# Fitting a nanobody against a helix and its flanking loops

How can a binder grip a surface where small, nonpolar residues lie among charged ones? Covering the nonpolar groups is favorable, but stripping water from the charges is costly unless they find new partners. This is the problem posed by a helix and its neighboring loops on our target, a putative Se/S carrier protein-like domain-containing protein from Eubacteriales.

Target sequence: MKCIAILESGNYVYKLNSELEKKGYDFEILSTPCSIAKGGCGLCLKFPEEFLGVIKAEAARINTPVKEVYRVISGFSKNKYERLY

Starting nanobody sequence: EVQLVESGGRLVRTGGSLRLSCAASGRTFSTYFMGWFRQAPGKEREVVAAIDGRSGVVWHADFVKGRFTISRDNAKNTVYLQMNSLKPEDTAVYYCAAFDPYSPNSFYDYWGQGTQVTVSS

Predicted structure:
Amino acid sequence: MKCIAILESGNYVYKLNSELEKKGYDFEILSTPCSIAKGGCGLCLKFPEEFLGVIKAEAARINTPVKEVYRVISGFSKNKYERLY
Amino acid sequence: EVQLVESGGRLVRTGGSLRLSCAASGRTFSTYFMGWFRQAPGKEREVVAAIDGRSGVVWHADFVKGRFTISRDNAKNTVYLQMNSLKPEDTAVYYCAAFDPYSPNSFYDYWGQGTQVTVSS
Repeated sequence: MKCIAILESGNYVYKLNSELEKKGYDFEILSTPCSIAKGGCGLCLKFPEEFLGVIKAEAARINTPVKEVYRVISGFSKNKYERLY
Repeated sequence: EVQLVESGGRLVRTGGSLRLSCAASGRTFSTYFMGWFRQAPGKEREVVAAIDGRSGVVWHADFVKGRFTISRDNAKNTVYLQMNSLKPEDTAVYYCAAFDPYSPNSFYDYWGQGTQVTVSS
């Protein structure tokens, strides 16, 4: 199961992912899906759901708070997104 | 009421080993993200290691990789930090902290009192 996290800005997404890469994590930065984007497309971080605690802990450590988290639900033709918060 | 209590901190010699325990009480902590932090005098508190309660995924800071191991016993609601090859630089107060990854705006809402680890030359 995959999740995406939305942070306050794209710069925060880059900063968070850079710190995670230093710790050996290999997560993905992508454009926020338009179906869940508010006020336009931004950047988000995609990661396996089992790392949600790691993502939130690292974001808190470097002061780049996670604002929203969605679970990615694989559909027949398109993904759906379940908001976790 | 949720509470975290650390134990096991003491004076040890360089190269020694020590096991810290963090006992949790209150509601079930099996889904909580639990971490160990440390703070030396005059320094910022820093994360040492952490473990996710649902997945068991662990994380260790680079400076302790290979020397410290975090583990969890959900039946006892206890998280452990096994510290080996201790160095004087590891001298600090060690804190246990927890948050629920699935609770909005929850970031280390619960903290223990701390346990002192002193590593002598």

Residues are numbered sequentially along each chain, without an antibody numbering scheme. All structures and effects of sequence changes here come from computation rather than measurement. Each mutant is made from, and compared with, the best design so far, called the reference.

## 1. Position 102

The change is Y to R at position 102, in the binder's CDR3 loop. The tyrosine hydrogen-bonds to target E49 and rests against L52 and L84. In this binder, the change sharply reduces predicted binding. No reliable pose emerges. Arginine could pair with glutamate, but probably replaces the ring poorly against two leucines.

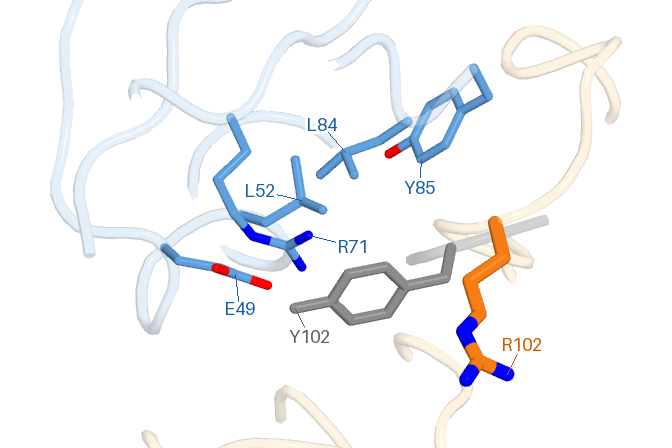
Y to R at position 102, with the old side chain gray, the new one orange, and target residues including E49, L52 and L84 blue. Only one of the repeated predictions is pictured each time, with dashes for its possible hydrogen bonds; some don't hold up in repeat predictions, and the text doesn't count them.

## 2. Positions 33, 99 and 107

This mutant combines F to L at position 33 (CDR1) with F to G at position 99 and F to D at position 107 (both CDR3). Together the rings cover target helix residues G53, V54, K56, A57 and A60. The computed verdict is strongly destabilizing for binding. The binder's placement becomes uncertain, plausibly through lost nonpolar contact, though no single change can be blamed.

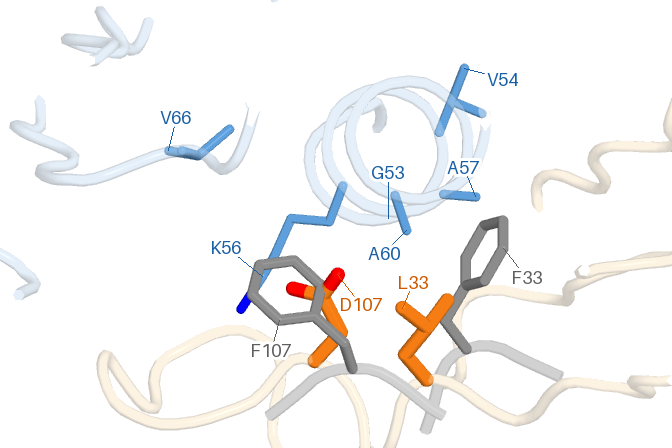
F to L at position 33 and F to D at position 107, beside target G53, V54, K56, A57 and A60.

## 3. Position 107

Next is F to Y at position 107, where the ring touches target K56 and A60. Predicted affinity improves, and this mutant becomes the reference. Tyrosine keeps both contacts and adds a hydrogen bond to the backbone of target V66, a likely source of the gain.

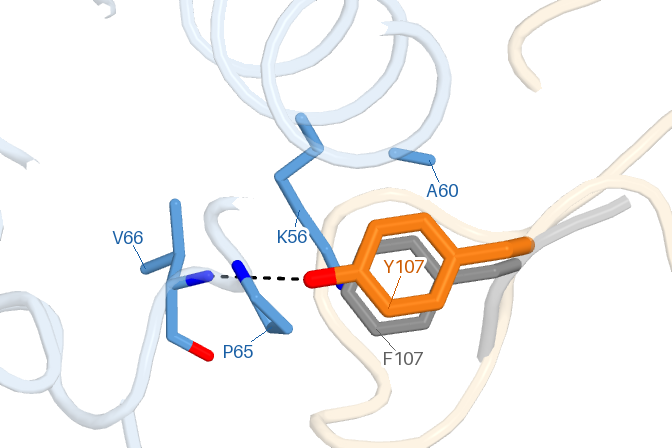
F to Y at position 107, with target K56, A60, P65 and V66.

## 4. Position 101

P to Y at position 101 replaces a CDR3 proline lying against target L52 and G53. Modelled binding worsens greatly, and no dependable complex forms. The compact proline probably shapes the loop and fits where tyrosine cannot.

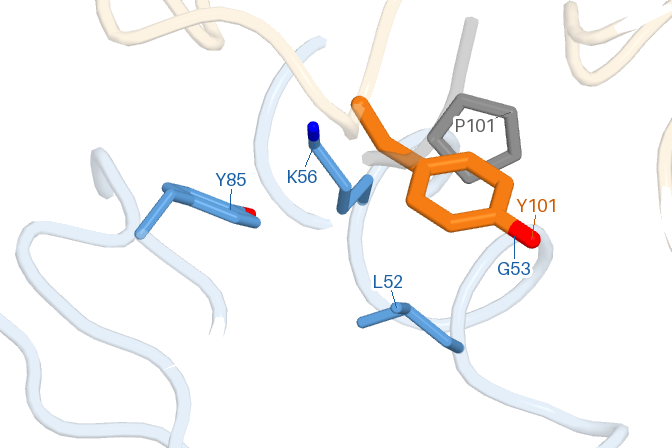
P to Y at position 101, near target L52, G53 and K56.

## 5. Position 33

F to G at position 33 removes the ring covering target G53, V54 and A57. This change is expected to make binding much weaker. The pose is unresolved. These small target residues presumably need a substantial side chain to reach them.

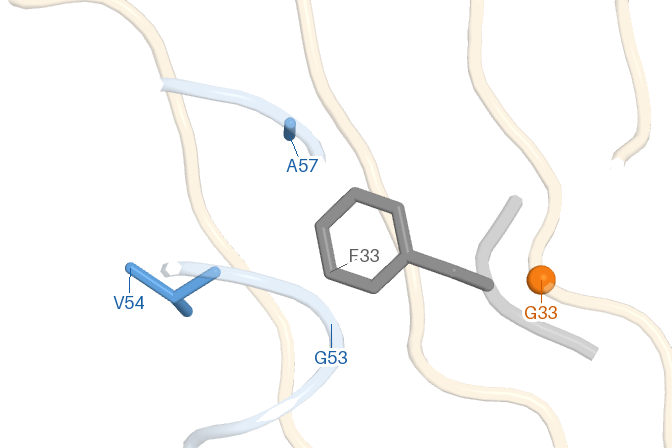
F to G at position 33, opposite target G53, V54 and A57.

## 6. Position 99

F to L at position 99 replaces a ring touching target G53, K56 and A57. Predicted binding to the target is greatly improved, and L99 joins Y107 in the reference.

Leucine keeps the K56 and A57 contacts, while the binder's CDR2 adjusts. Its D52 meets target V54, R54 meets target E50, and S55 now bonds to the E50 backbone through its own backbone. Binder V57 and W59 lose target E50 and Y25, respectively. The smaller side chain may let the whole binder seat better.

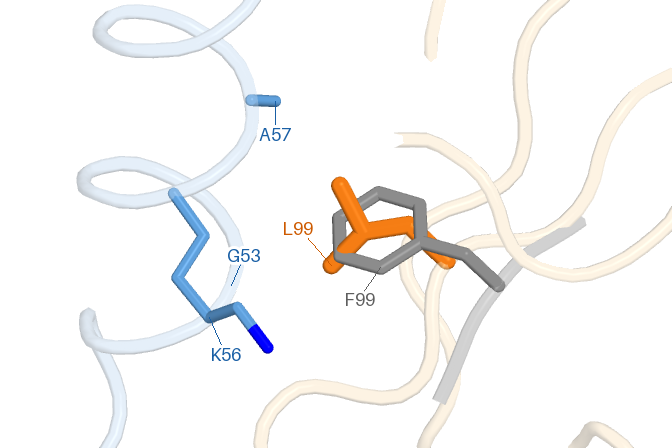
F to L at position 99, with target G53, K56 and A57.

## 7. Positions 54, 102 and 103

Here we combine R to P at position 54, Y to R at position 102 and S to Y at position 103. On the target, the arginine touches E50, the tyrosine meets E49, L52 and L84, and the serine's backbone bonds to K56. In this binder, the combination reduces predicted binding.

The pose shifts: P54 grazes target Y25, R102 forms a backbone-to-backbone hydrogen bond with target D26, and Y103 finds no stable partner. R102 is unfavorable alone, but the contributions here cannot be separated.

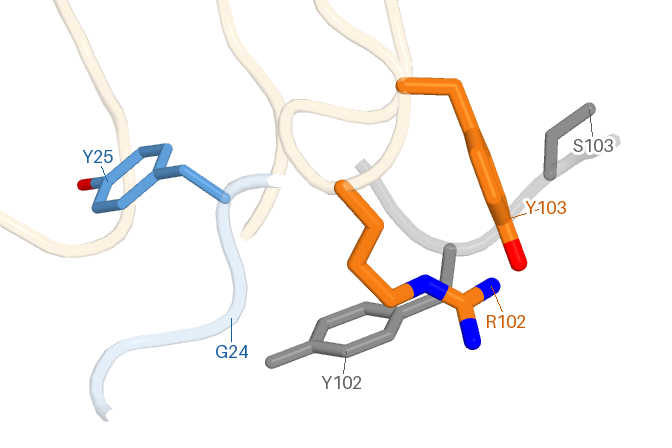
Y to R at position 102 and S to Y at position 103, with the old binder overlaid on the new pose near target G24 and Y25.

## 8. Position 55

S to M at position 55 alters a CDR2 residue that touches target E50 and F51 and shares a backbone hydrogen bond with E50. The change is computed to destabilize binding. Methionine keeps both neighbors but loses the bond. Binder V58 gains target V54, while binder D52 and V57 lose it, and V57 also leaves target F51. The longer side chain may displace the loop.

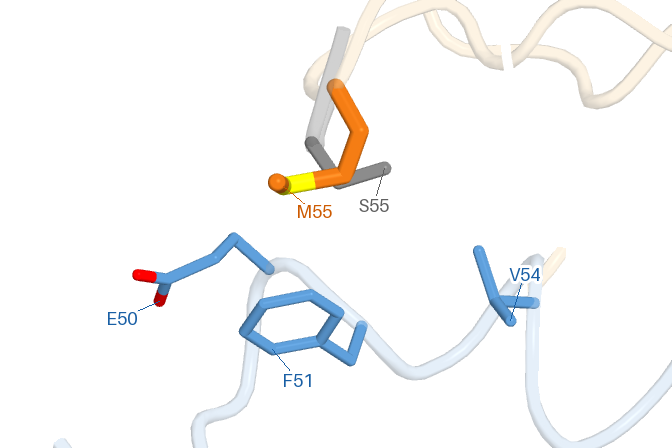
S to M at position 55, beside target E50, F51 and V54.

## 9. Positions 52, 99 and 102

The changes are D to Y at position 52, L to Y at position 99 and Y to G at position 102. The old residues contact, in turn, target V54, the K56 and A57 pair, and the E49, L52 and L84 patch. Predicted affinity falls far below the reference. Without a trustworthy pose, crowding at the helix and loss of the Y102 ring both remain possible causes.

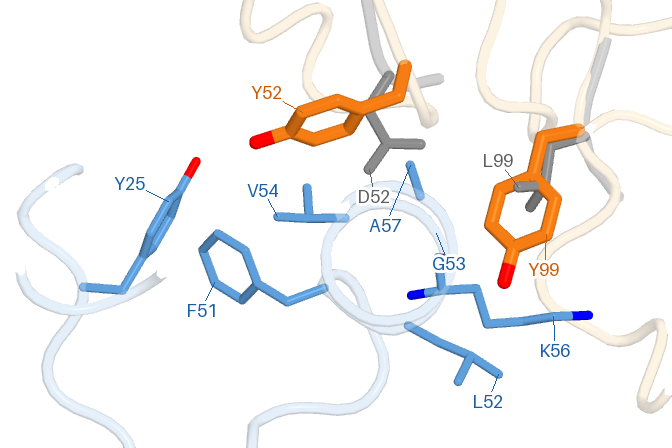
D to Y at position 52 and L to Y at position 99, overlaid on the earlier pose near target V54, K56 and A57.

## 10. Position 102

Y to N at position 102 puts a small amide in place of the ring contacting target E49, L52 and L84. Modelled binding worsens markedly, with no settled pose. Asparagine can hydrogen-bond, but probably lacks the reach and nonpolar area needed here.

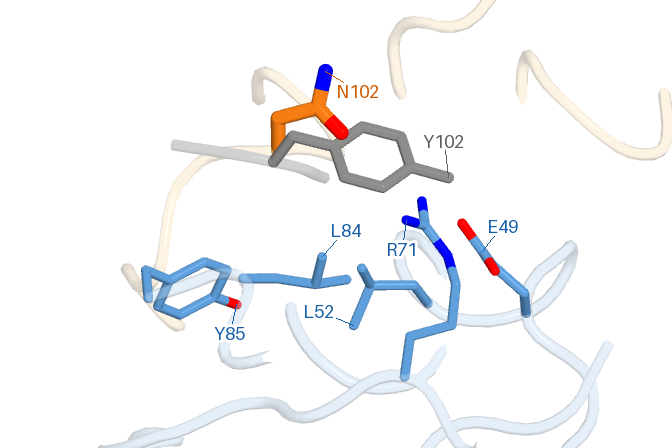
Y to N at position 102, placed on the earlier pose beside target E49, L52 and L84.

## 11. Positions 100, 105 and 107

This CDR3 mutant carries D to N at position 100, N to H at position 105 and Y to D at position 107. The first two old residues bond to target K56 through their backbones. In the current reference, Y107 touches target A60 and P65 and hydrogen-bonds to N63. Adding these changes is expected to make binding far weaker. No credible pose remains to show which is responsible.

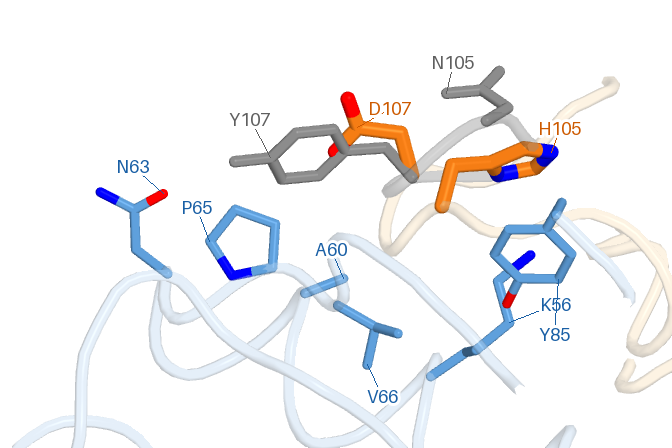
Y to D at position 107 and N to H at position 105, superimposed on the earlier pose near target K56, A60, N63 and P65.

## 12. Position 108

Y to K at position 108 replaces a CDR3 residue that only brushes target A57. Predicted binding is severely impaired, and the placement is uncertain. So light a contact does not explain this; perhaps the tyrosine supports the binder's own loop.

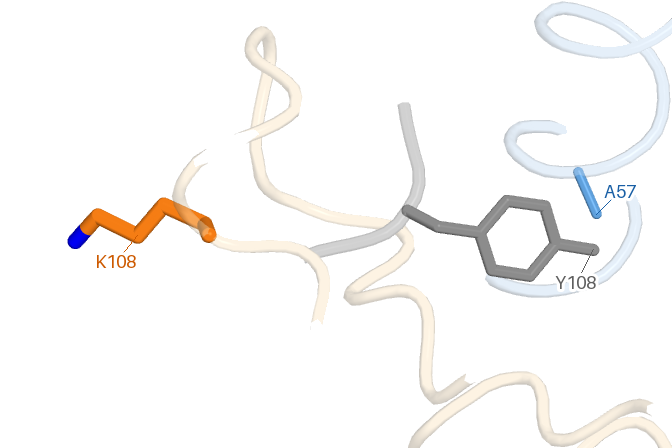
Y to K at position 108, set on the earlier pose beside target A57.

## 13. Position 99

L to Y at position 99 replaces the leucine lying against target K56 and A57. In this binder, the change greatly reduces computed binding. No convincing complex results. Since leucine also outperforms phenylalanine, space here seems limited.

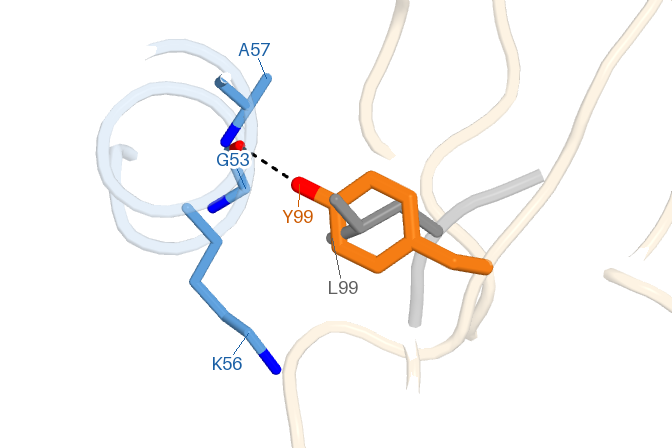
L to Y at position 99, with target G53, K56 and A57.

## 14. Positions 33, 54 and 107

We combine F to Y at position 33, R to N at position 54 and Y to D at position 107. F33 covers target G53, V54 and A57, R54 touches target E50, and Y107 contacts target A60, N63 and P65. The computed verdict is stabilizing for binding, and all three changes enter the reference.

Y33 and N54 keep their predecessors' contacts, while D107 only skims target A60. These contacts do not explain the gain, and no single change can take credit. They do show that a ring at 107 is dispensable in this combination.

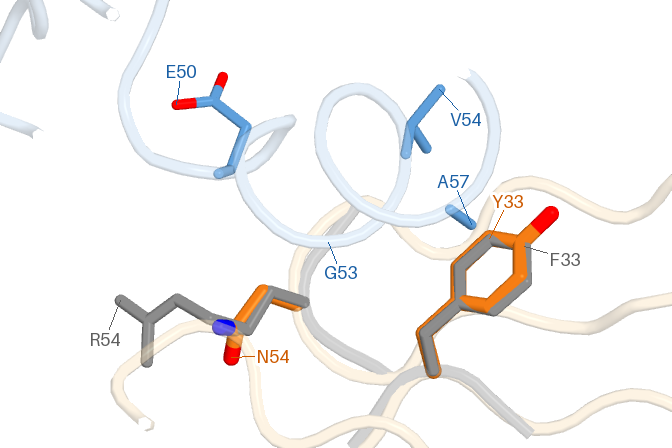
F to Y at position 33 and R to N at position 54, with target E50, G53, V54 and A57.

## 15. Position 102

Y to G at position 102 removes the side chain that meets target E49, L52 and L84. Predicted affinity drops steeply from the reference, leaving no well-defined pose. Glycine supplies neither ring nor hydroxyl, and may also loosen the loop.

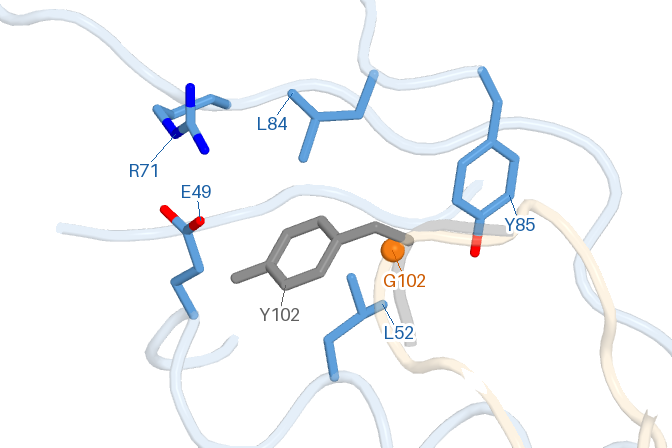
Y to G at position 102, overlaid on the earlier pose near target E49, L52 and L84.

## 16. Position 33

Y to A at position 33 shortens the side chain covering target G53, V54 and A57. Modelled binding worsens. Alanine scarcely reaches G53. Binder V47, D52 and V57 pick up target R61, G53 and Y25, respectively, while binder S55 and P101 lose their packing against E50 and G53. The new contacts apparently cannot make up for the ring.

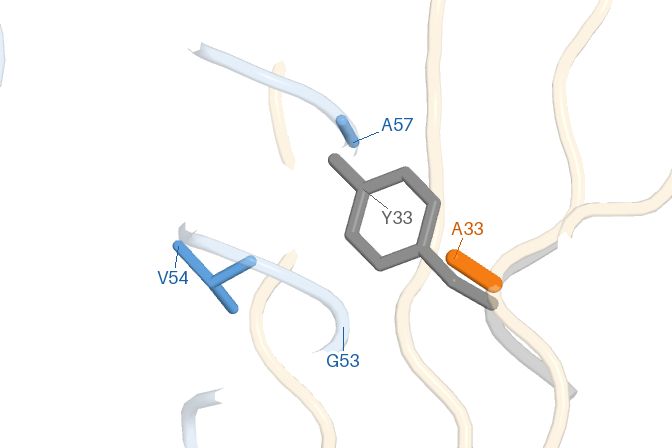
Y to A at position 33, opposite target G53, V54 and A57.

## 17. Positions 52, 54 and 104

The changes are D to F at position 52, N to Y at position 54 and P to M at position 104. The old residues touch target V54, E50 and Y85, respectively. Predicted binding to the target is heavily impaired, with no reliable placement. Extra bulk in CDR2 or a less rigid CDR3 could be responsible.

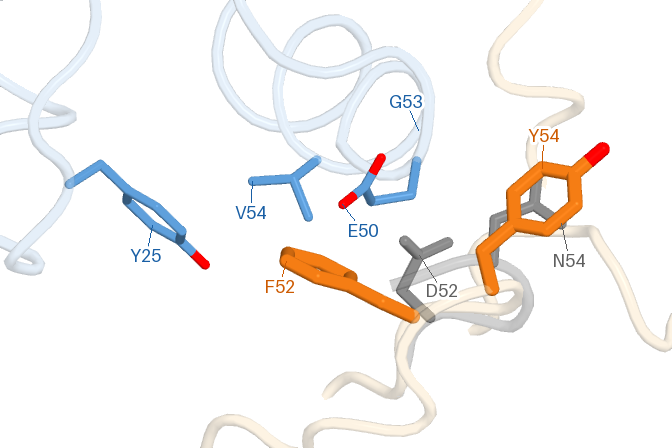
D to F at position 52 and N to Y at position 54, placed on the earlier pose near target Y25, E50 and V54.

## What this target wants from a binder

The best design is mutant 14, which differs from the start by Y33, N54, L99 and D107. Its predicted binding is far better than the start's, and its interface is modelled with confidence.

Final sequence: EVQLVESGGRLVRTGGSLRLSCAASGRTFSTYYMGWFRQAPGKEREVVAAIDGNSGVVWHADFVKGRFTISRDNAKNTVYLQMNSLKPEDTAVYYCAALDPYSPNSDYDYWGQGTQVTVSS

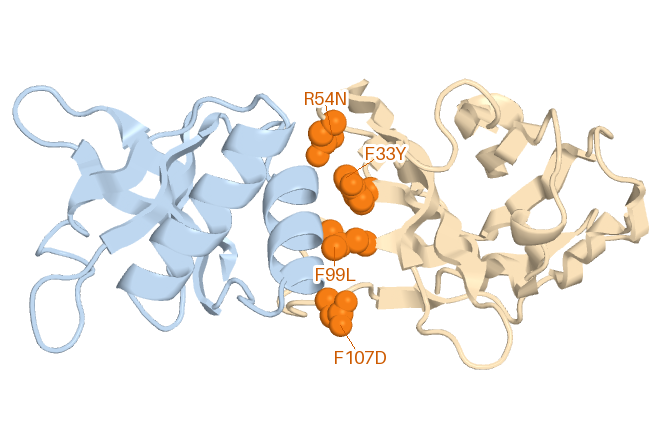
The whole final complex, with the target pale blue, the binder pale orange and side chains that differ from the start as orange spheres.

The predictions favor an aromatic ring at binder position 33, covering target G53, V54 and A57, and a leucine at 99 against target K56 and A57. They favor proline at 101 and tyrosine at 102, which combines packing against target L52 and L84 with a hydrogen bond to E49. Binder backbone groups supply further polar contacts: a small serine at 55 bonds to target E50, and positions 100, 103 and 105 bond to target K56.

The predictions argue against small residues at 33, rings at 99, tyrosine at 101, methionine at 55 and every tested replacement of Y102. Position 107 can accept aspartate in some combinations, whereas Y108 is better kept than exchanged for lysine, even though it hardly touches the target.